The target, a glyoxalase from Nocardia mangyaensis: MTDSVAPVPEGYHSITCFLAVPDGNAAIDFYTAVFGAKLLSRADLPDGQPAHAELLIGDSTLQLGMPIPDNNVRAPENWVHTSIVHYCPDVDAAIARAIAHGARSAEQPQTFVTGDRYGVVIDPFGHRWAVMTRVEDVSRDEADRRVAEWMRTQ

The starting binder, an antibody Fv: VH: QVQLVQSGAEVKKPGSSVKVSCKASGGTYRFYYFGWVRQAPGQGLEWVGSVSAYTGDTNYARKFQGRVTITADKSSNIAYMELTSLRFEDTAVYYCARIEFIVKDLYDANSLSPTLVWGQGTTVTVSS VL: QSALTQPPSASGSPGQSVTISCTGTYNDVENYVSVSWYQQHAGKVPKLMIFEANKRPSGVPDRFSGSKSGNTASLTVSGLQAEDEADYYCSSLELYNVYVVFGGGTKLTVL

This is the structural model for those sequences.
Amino acid sequence: MTDSVAPVPEGYHSITCFLAVPDGNAAIDFYTAVFGAKLLSRADLPDGQPAHAELLIGDSTLQLGMPIPDNNVRAPENWVHTSIVHYCPDVDAAIARAIAHGARSAEQPQTFVTGDRYGVVIDPFGHRWAVMTRVEDVSRDEADRRVAEWMRTQ
Amino acid sequence: QVQLVQSGAEVKKPGSSVKVSCKASGGTYRFYYFGWVRQAPGQGLEWVGSVSAYTGDTNYARKFQGRVTITADKSSNIAYMELTSLRFEDTAVYYCARIEFIVKDLYDANSLSPTLVWGQGTTVTVSS
Amino acid sequence: QSALTQPPSASGSPGQSVTISCTGTYNDVENYVSVSWYQQHAGKVPKLMIFEANKRPSGVPDRFSGSKSGNTASLTVSGLQAEDEADYYCSSLELYNVYVVFGGGTKLTVL
């Protein structure tokens, strides 16, 4: 029985982000409305905020929770050090929904040489999202060549 | 059923300021915008600006830039619009509104539809 | 510069149909998220009649209909009645500025 445990559970991937947010209940609501997140589980603090919550966005899980002061995990306040890349069927619709729900536009949707159409928002909790839709299938080698050429012209 | 209740009518002198309040009740979703719309006597609807109820971020119509300050207190669910350096032309009914966005399907390419839930209006009269 | 253009007036006799247009300056209607329509009787708060270009909220009679083609949205009032006499405004959104755009309004007169 116990010797058949899968180390990486079905439905999970090797990398899963945990986001510290200043208001976990608000974050669950936002990601539900903007990215179609589905709440899988949560474990609450005594005040009813999530210490840990797990959301399904597309085929991937995202974890979030309230900061724990002594754990050196804080919500973003100034500069972000990470950007979360979210592939979705329609970046223009997703960015529009994000702005409608209080996110700030950092880059309006545009198509990059790699065949990705992308836009960037800062969500109400300070996290940076690069939202993308693949609009042209370009091989890895061709994409690398296009990026190298693009970089030479910058 | 969201309801918006505004502060009462104001009579002000030219050069003074007015601050109108708007309290939202009846809704549970927190990611929306307050907006302000004015209507001078016999005139059309004119957008003043918006504030995110959650983040406090603002956007002002160019005509009002520099004279208007719009704020939101997310703990009380009250928005404020302050208009300074009042002129006779600022005599109007000032409506607060909640901008609602209808989401039918995450990937519906057709539309987001902004709809407004309106407060009852606050009459501001600027007279000497 | 985003703008929505409406005729300043429209009229019809009881039982007729009247259509009010709303046209953007740059394909703005096509570039806006979608269009809503408001009815305002004198001295009253505007009332939502149409959202998502062609949908009616509960309680709005089905003689009010909306449509969109290119950069023009239309409100049609069929079976015109005396109580339909009001001002009508179209509205949309400049998304990245979170700026609600109103048309100039159309005064509908029932003859």

The site spanned the target's helices around A26–F30 and A93–H101, plus nearby P124 and F125. Heavy CDR1 and CDR2 covered A26, H101, P124 and F125, heavy CDR3 lay along A96, R97 and A100, and light CDR3 met I99. Numbering runs sequentially along each chain. Every structure and binding effect described here was computed, not measured.

With heavy Y107V/P114A, the binder was predicted to rank above the start and became the running best. Y107 had rested against target C88, P89 and D90, whereas valine only grazed D90, and position 114 made no steady contact. Some packing disappeared elsewhere, but heavy Y33 gained a hydrogen bond to target A103's backbone and light N31 one to Q108, suggesting a slightly reseated antibody.

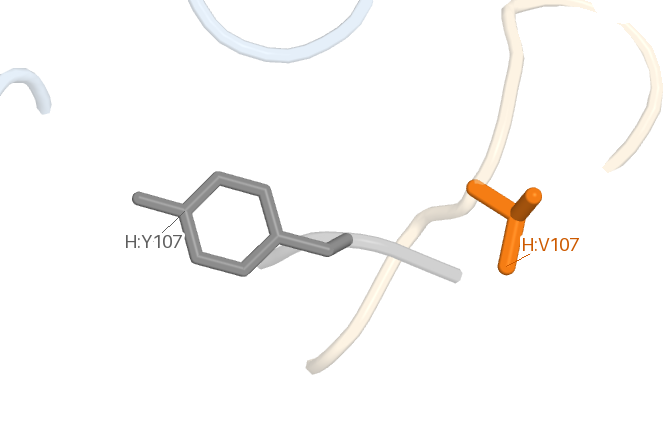
Heavy Y107V, with no target residue near enough to draw; close-ups show old side chains gray, new ones orange and target residues blue. Each close-up shows one of several predicted models, with close polar atoms joined by dashes; the discussion ignores those that don't recur across predictions.

The modelled grip of the heavy V103I/L106F/V107D/L112I variant tightened, making it the running best. I103 and F106 packed against target R97, with F106 adding a backbone hydrogen bond, and I112 settled onto A96. D107 only brushed the surface. Arginine's long hydrocarbon stem suits nonpolar neighbors, which may explain the collective gain.

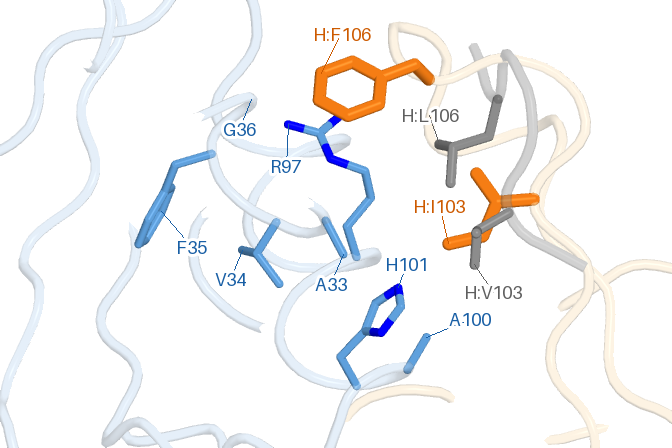
Heavy L106F and V103I near target R97, A100 and H101.

With heavy Y29W/R30D/Y33D and light L95P, the binder was expected to grip far worse, and no reliable pose emerged. Y29 had hydrogen-bonded to target H101, Y33 to the I99 and A103 backbones, and light L95 had covered A96 and I99. R30 had formed salt bridges with target D23 and D29, so an aspartate there would probably be repelled.

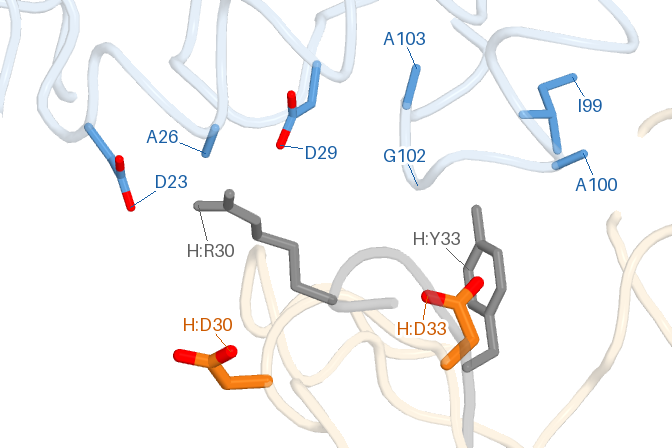
Heavy Y33D and R30D laid onto the earlier pose, near target D23, D29, I99 and A103.

Carrying heavy F31P/Y33I/D107E and light Y96R, the next design fell far short of the running best in predicted binding and could not be placed with confidence. F31 had nestled among target A26, F30, H101, P124 and F125, while light Y96 had spread over I95, I99, S105, Q108 and P109. Losing those rings, along with Y33's hydrogen bonds, plausibly undermined the interface.

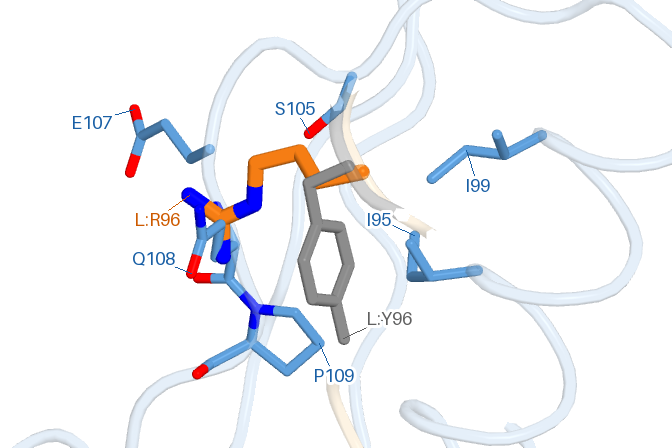
Light Y96R laid onto the earlier pose, near target I99, S105 and Q108.

The variant with heavy S52A and light V33L/P57A/Y99T bound better in the model and became the running best. Heavy position 52 skimmed target G102 before and after, and the light positions had no steady target contact. The contacts did not explain this gain.

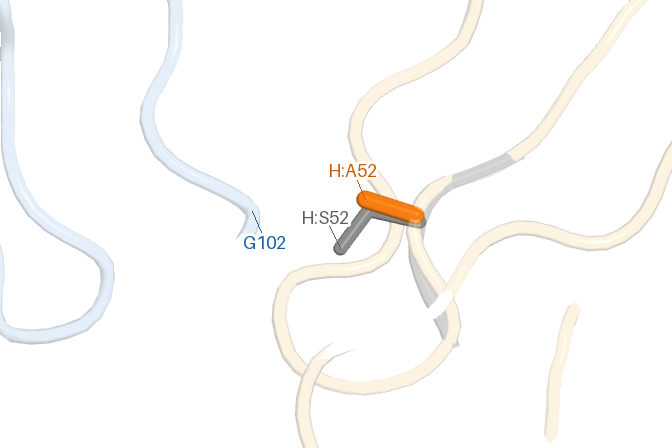
Heavy S52A beside target G102.

With heavy T58P/I112L and light T99L/V100T, the binder likely ranked alongside the running best, which stayed in place. Only heavy position 112 touched the target, and leucine packed on A96 as isoleucine had. Either branched hydrocarbon seemed to suit that small nonpolar surface.

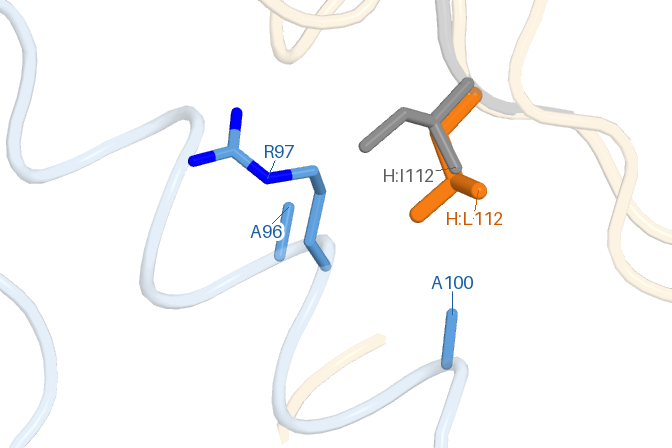
Heavy I112L near target A96, R97 and A100.

The computed grip of the heavy Y54G/F106W/D107P and light N31L variant loosened sharply. Glycine gave up Y54's packing on target A26, P124 and F125. W106 still leaned on R97 but lacked the backbone hydrogen bond, P107 lost touch, and leucine could not replace light N31's hydrogen bond to Q108. Heavy R30 also lost its D29 salt bridge, so the damage appeared widespread.

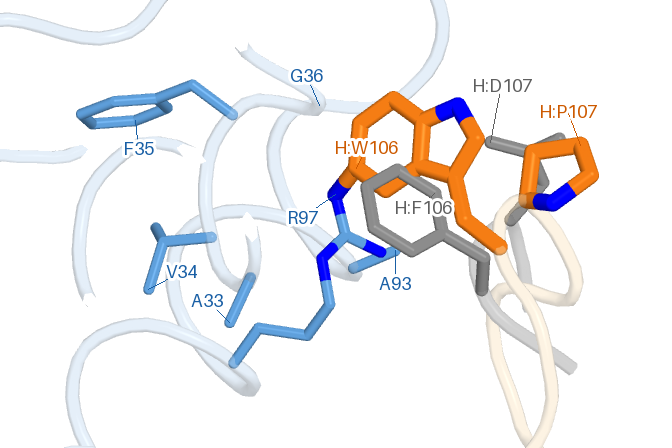
Heavy F106W and D107P near target G36, A93 and R97.

With light V35P/N97S, the binder was predicted to grip about the same, leaving the running best unchanged. Neither position held a steady contact with the target before or after.

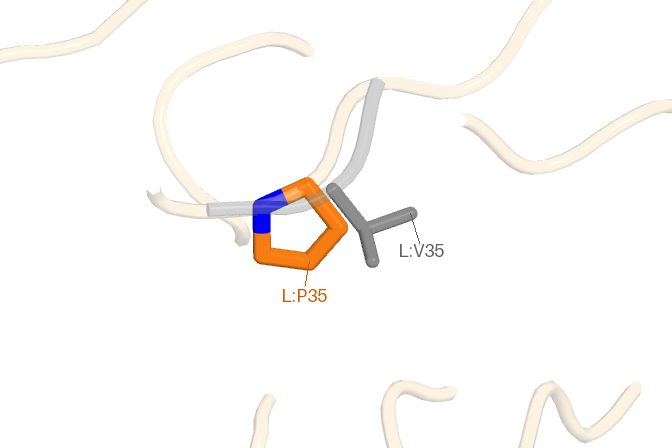
Light V35P, with no target residue near enough to draw.

The design carrying light E30K/N97S matched the running best in computed binding and was not carried forward. Both positions stayed clear of the target, which probably explains why even a charge reversal made little difference.

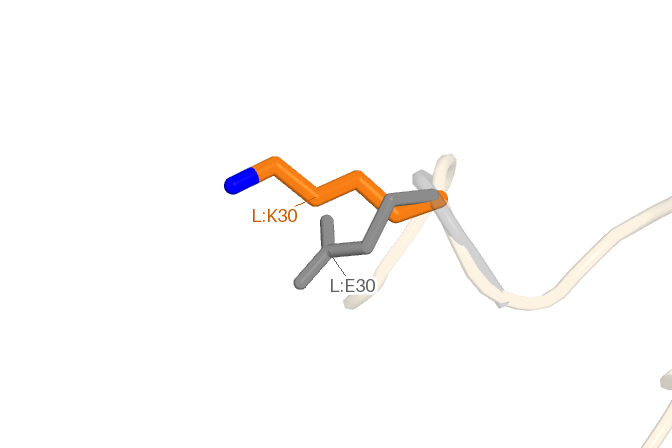
Light E30K, with no target residue within drawing range.

The heavy Y54I/T55M/D57Q/F101L variant was modelled as binding far worse. M55 still met target P124 and L101 still met A100. Isoleucine, however, lost Y54's contacts just as glycine had, hinting that this patch needs a ring's reach and flat face. Neutral Q57 also gave up D57's salt bridge with target R104.

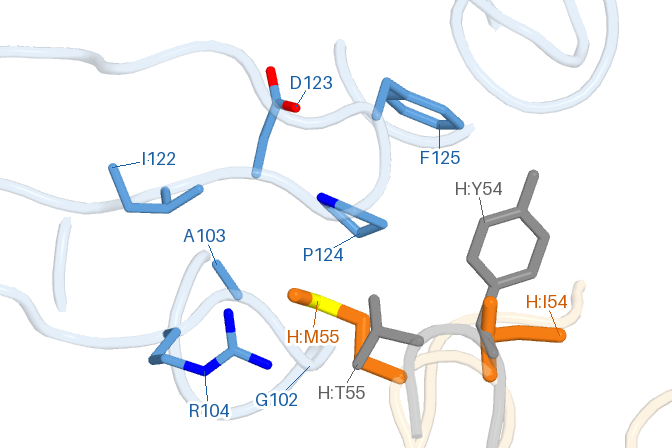
Heavy T55M and Y54I near target R104, P124 and F125.

With heavy Y29R/I103N/D107Y/I112R, the binder likely ranked below the running best. R29 lost the tyrosine's hydrogen bond and packing with target H101, and the smaller, polar N103 hardly reached R97. R112 still packed on A96, while Y107 made only glancing contact. Thinner coverage of this helix was a plausible cause.

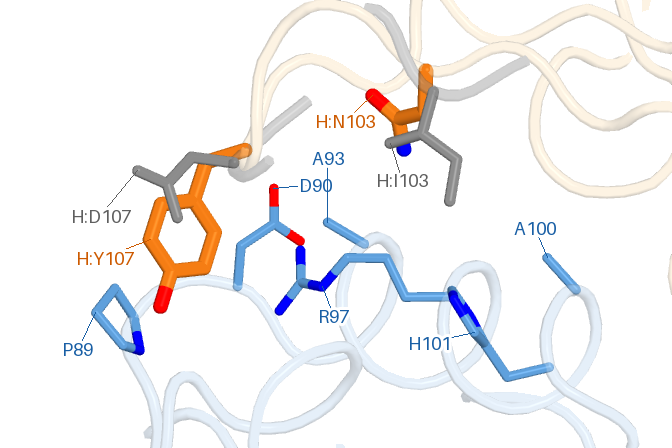
Heavy D107Y and I103N near target D90, A93 and R97.

The predicted grip of the heavy R30K/F31W/D107S and light N31D variant loosened. K30 kept the salt bridge to target D29 but lost D23 and A26, perhaps because lysine lacks arginine's broad, branched tip. Light D31 dropped the hydrogen bond to Q108. Those losses seemed the likelier causes, since W31 retained the phenylalanine's contacts and S107 remained peripheral.

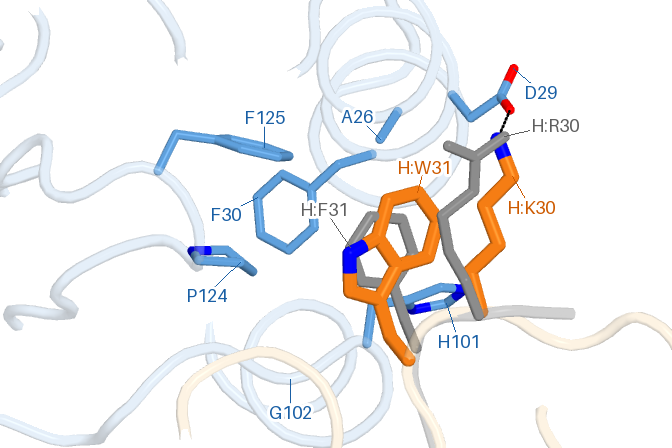
Heavy F31W and R30K near target A26, D29, F30 and H101.

With heavy F101L/F106Y, the binder was computed to grip worse. Both residues kept their contacts with target A100 and R97, respectively, and heavy I103 gained packing on A100. Elsewhere, heavy R30 lost its bridge to target D29, heavy F31 its packing on F30, and heavy A109 its packing on A93. Even modest substitutions may have shifted the wider fit.

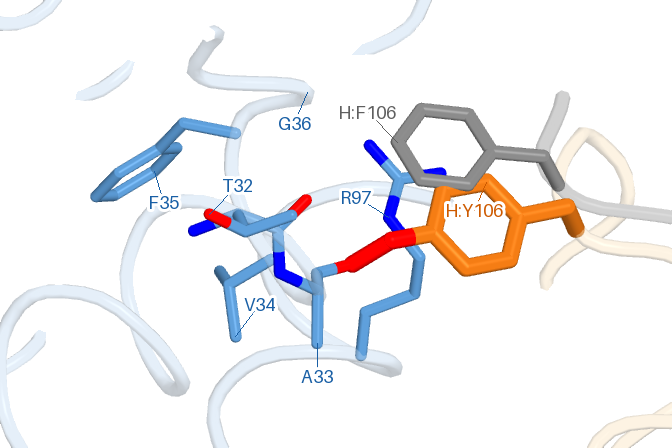
Heavy F106Y near target V34, G36 and R97.

Carrying heavy F31Y/D108V and light L95G/Y96Q, the binder badly underperformed the running best in predicted binding, with no trustworthy pose. The light substitutions removed the nonpolar cover over target I99, and Y31 added a hydroxyl where phenylalanine had sat in a largely nonpolar pocket. D108 had merely grazed A93. No single substitution could be blamed.

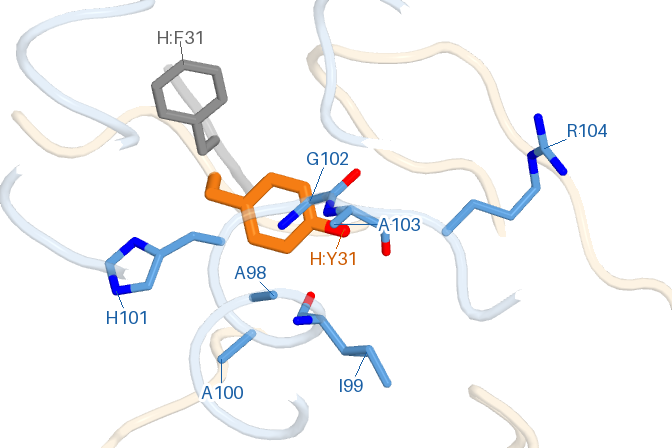
Heavy F31Y laid onto the earlier pose, near target A100, H101 and G102.

The best design overall was the fifth, combining heavy S52A/V103I/L106F/Y107D/L112I/P114A with light V33L/P57A/Y99T. It was predicted to bind far better than the start, through a confidently modelled interface.

Its sequence: VH: QVQLVQSGAEVKKPGSSVKVSCKASGGTYRFYYFGWVRQAPGQGLEWVGSVAAYTGDTNYARKFQGRVTITADKSSNIAYMELTSLRFEDTAVYYCARIEFIIKDFDDANSISATLVWGQGTTVTVSS VL: QSALTQPPSASGSPGQSVTISCTGTYNDVENYLSVSWYQQHAGKVPKLMIFEANKRASGVPDRFSGSKSGNTASLTVSGLQAEDEADYYCSSLELYNVTVVFGGGTKLTVL

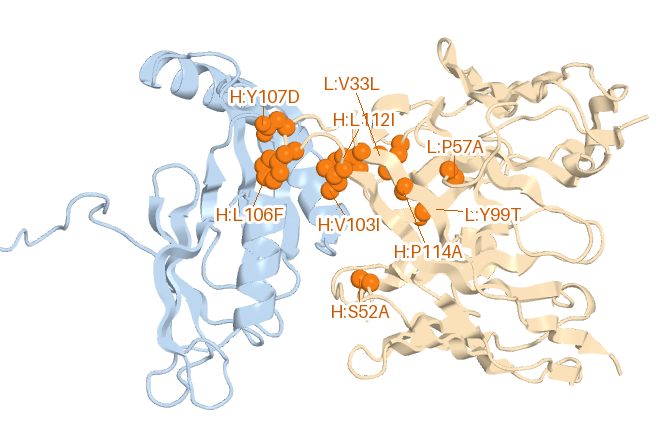
The final complex, with the target pale blue, the binder pale orange and side chains that differ from the start as orange spheres.

Substitutions always came in groups, so preferences at single positions remain inferences. The predictions favor aromatic rings at heavy F31 and Y54 against target A26, P124 and F125, and hydrogen-bonding tyrosines at heavy 29 and 33 for H101 and the nearby backbone. Along target A96, R97, I99 and A100, they favor the nonpolar surfaces of heavy F101, I103, F106 and isoleucine or leucine at 112, together with light L95 and Y96.

Around that core, the models favor complementary polar partners: heavy R30 for target D23 and D29, heavy D57 for R104, and light N31 for Q108. They point away from stripping out the rings, putting an acid at heavy 30, or uncovering target I99. Light positions 30, 35 and 97, off the interface, appeared tolerant of the substitutions tried.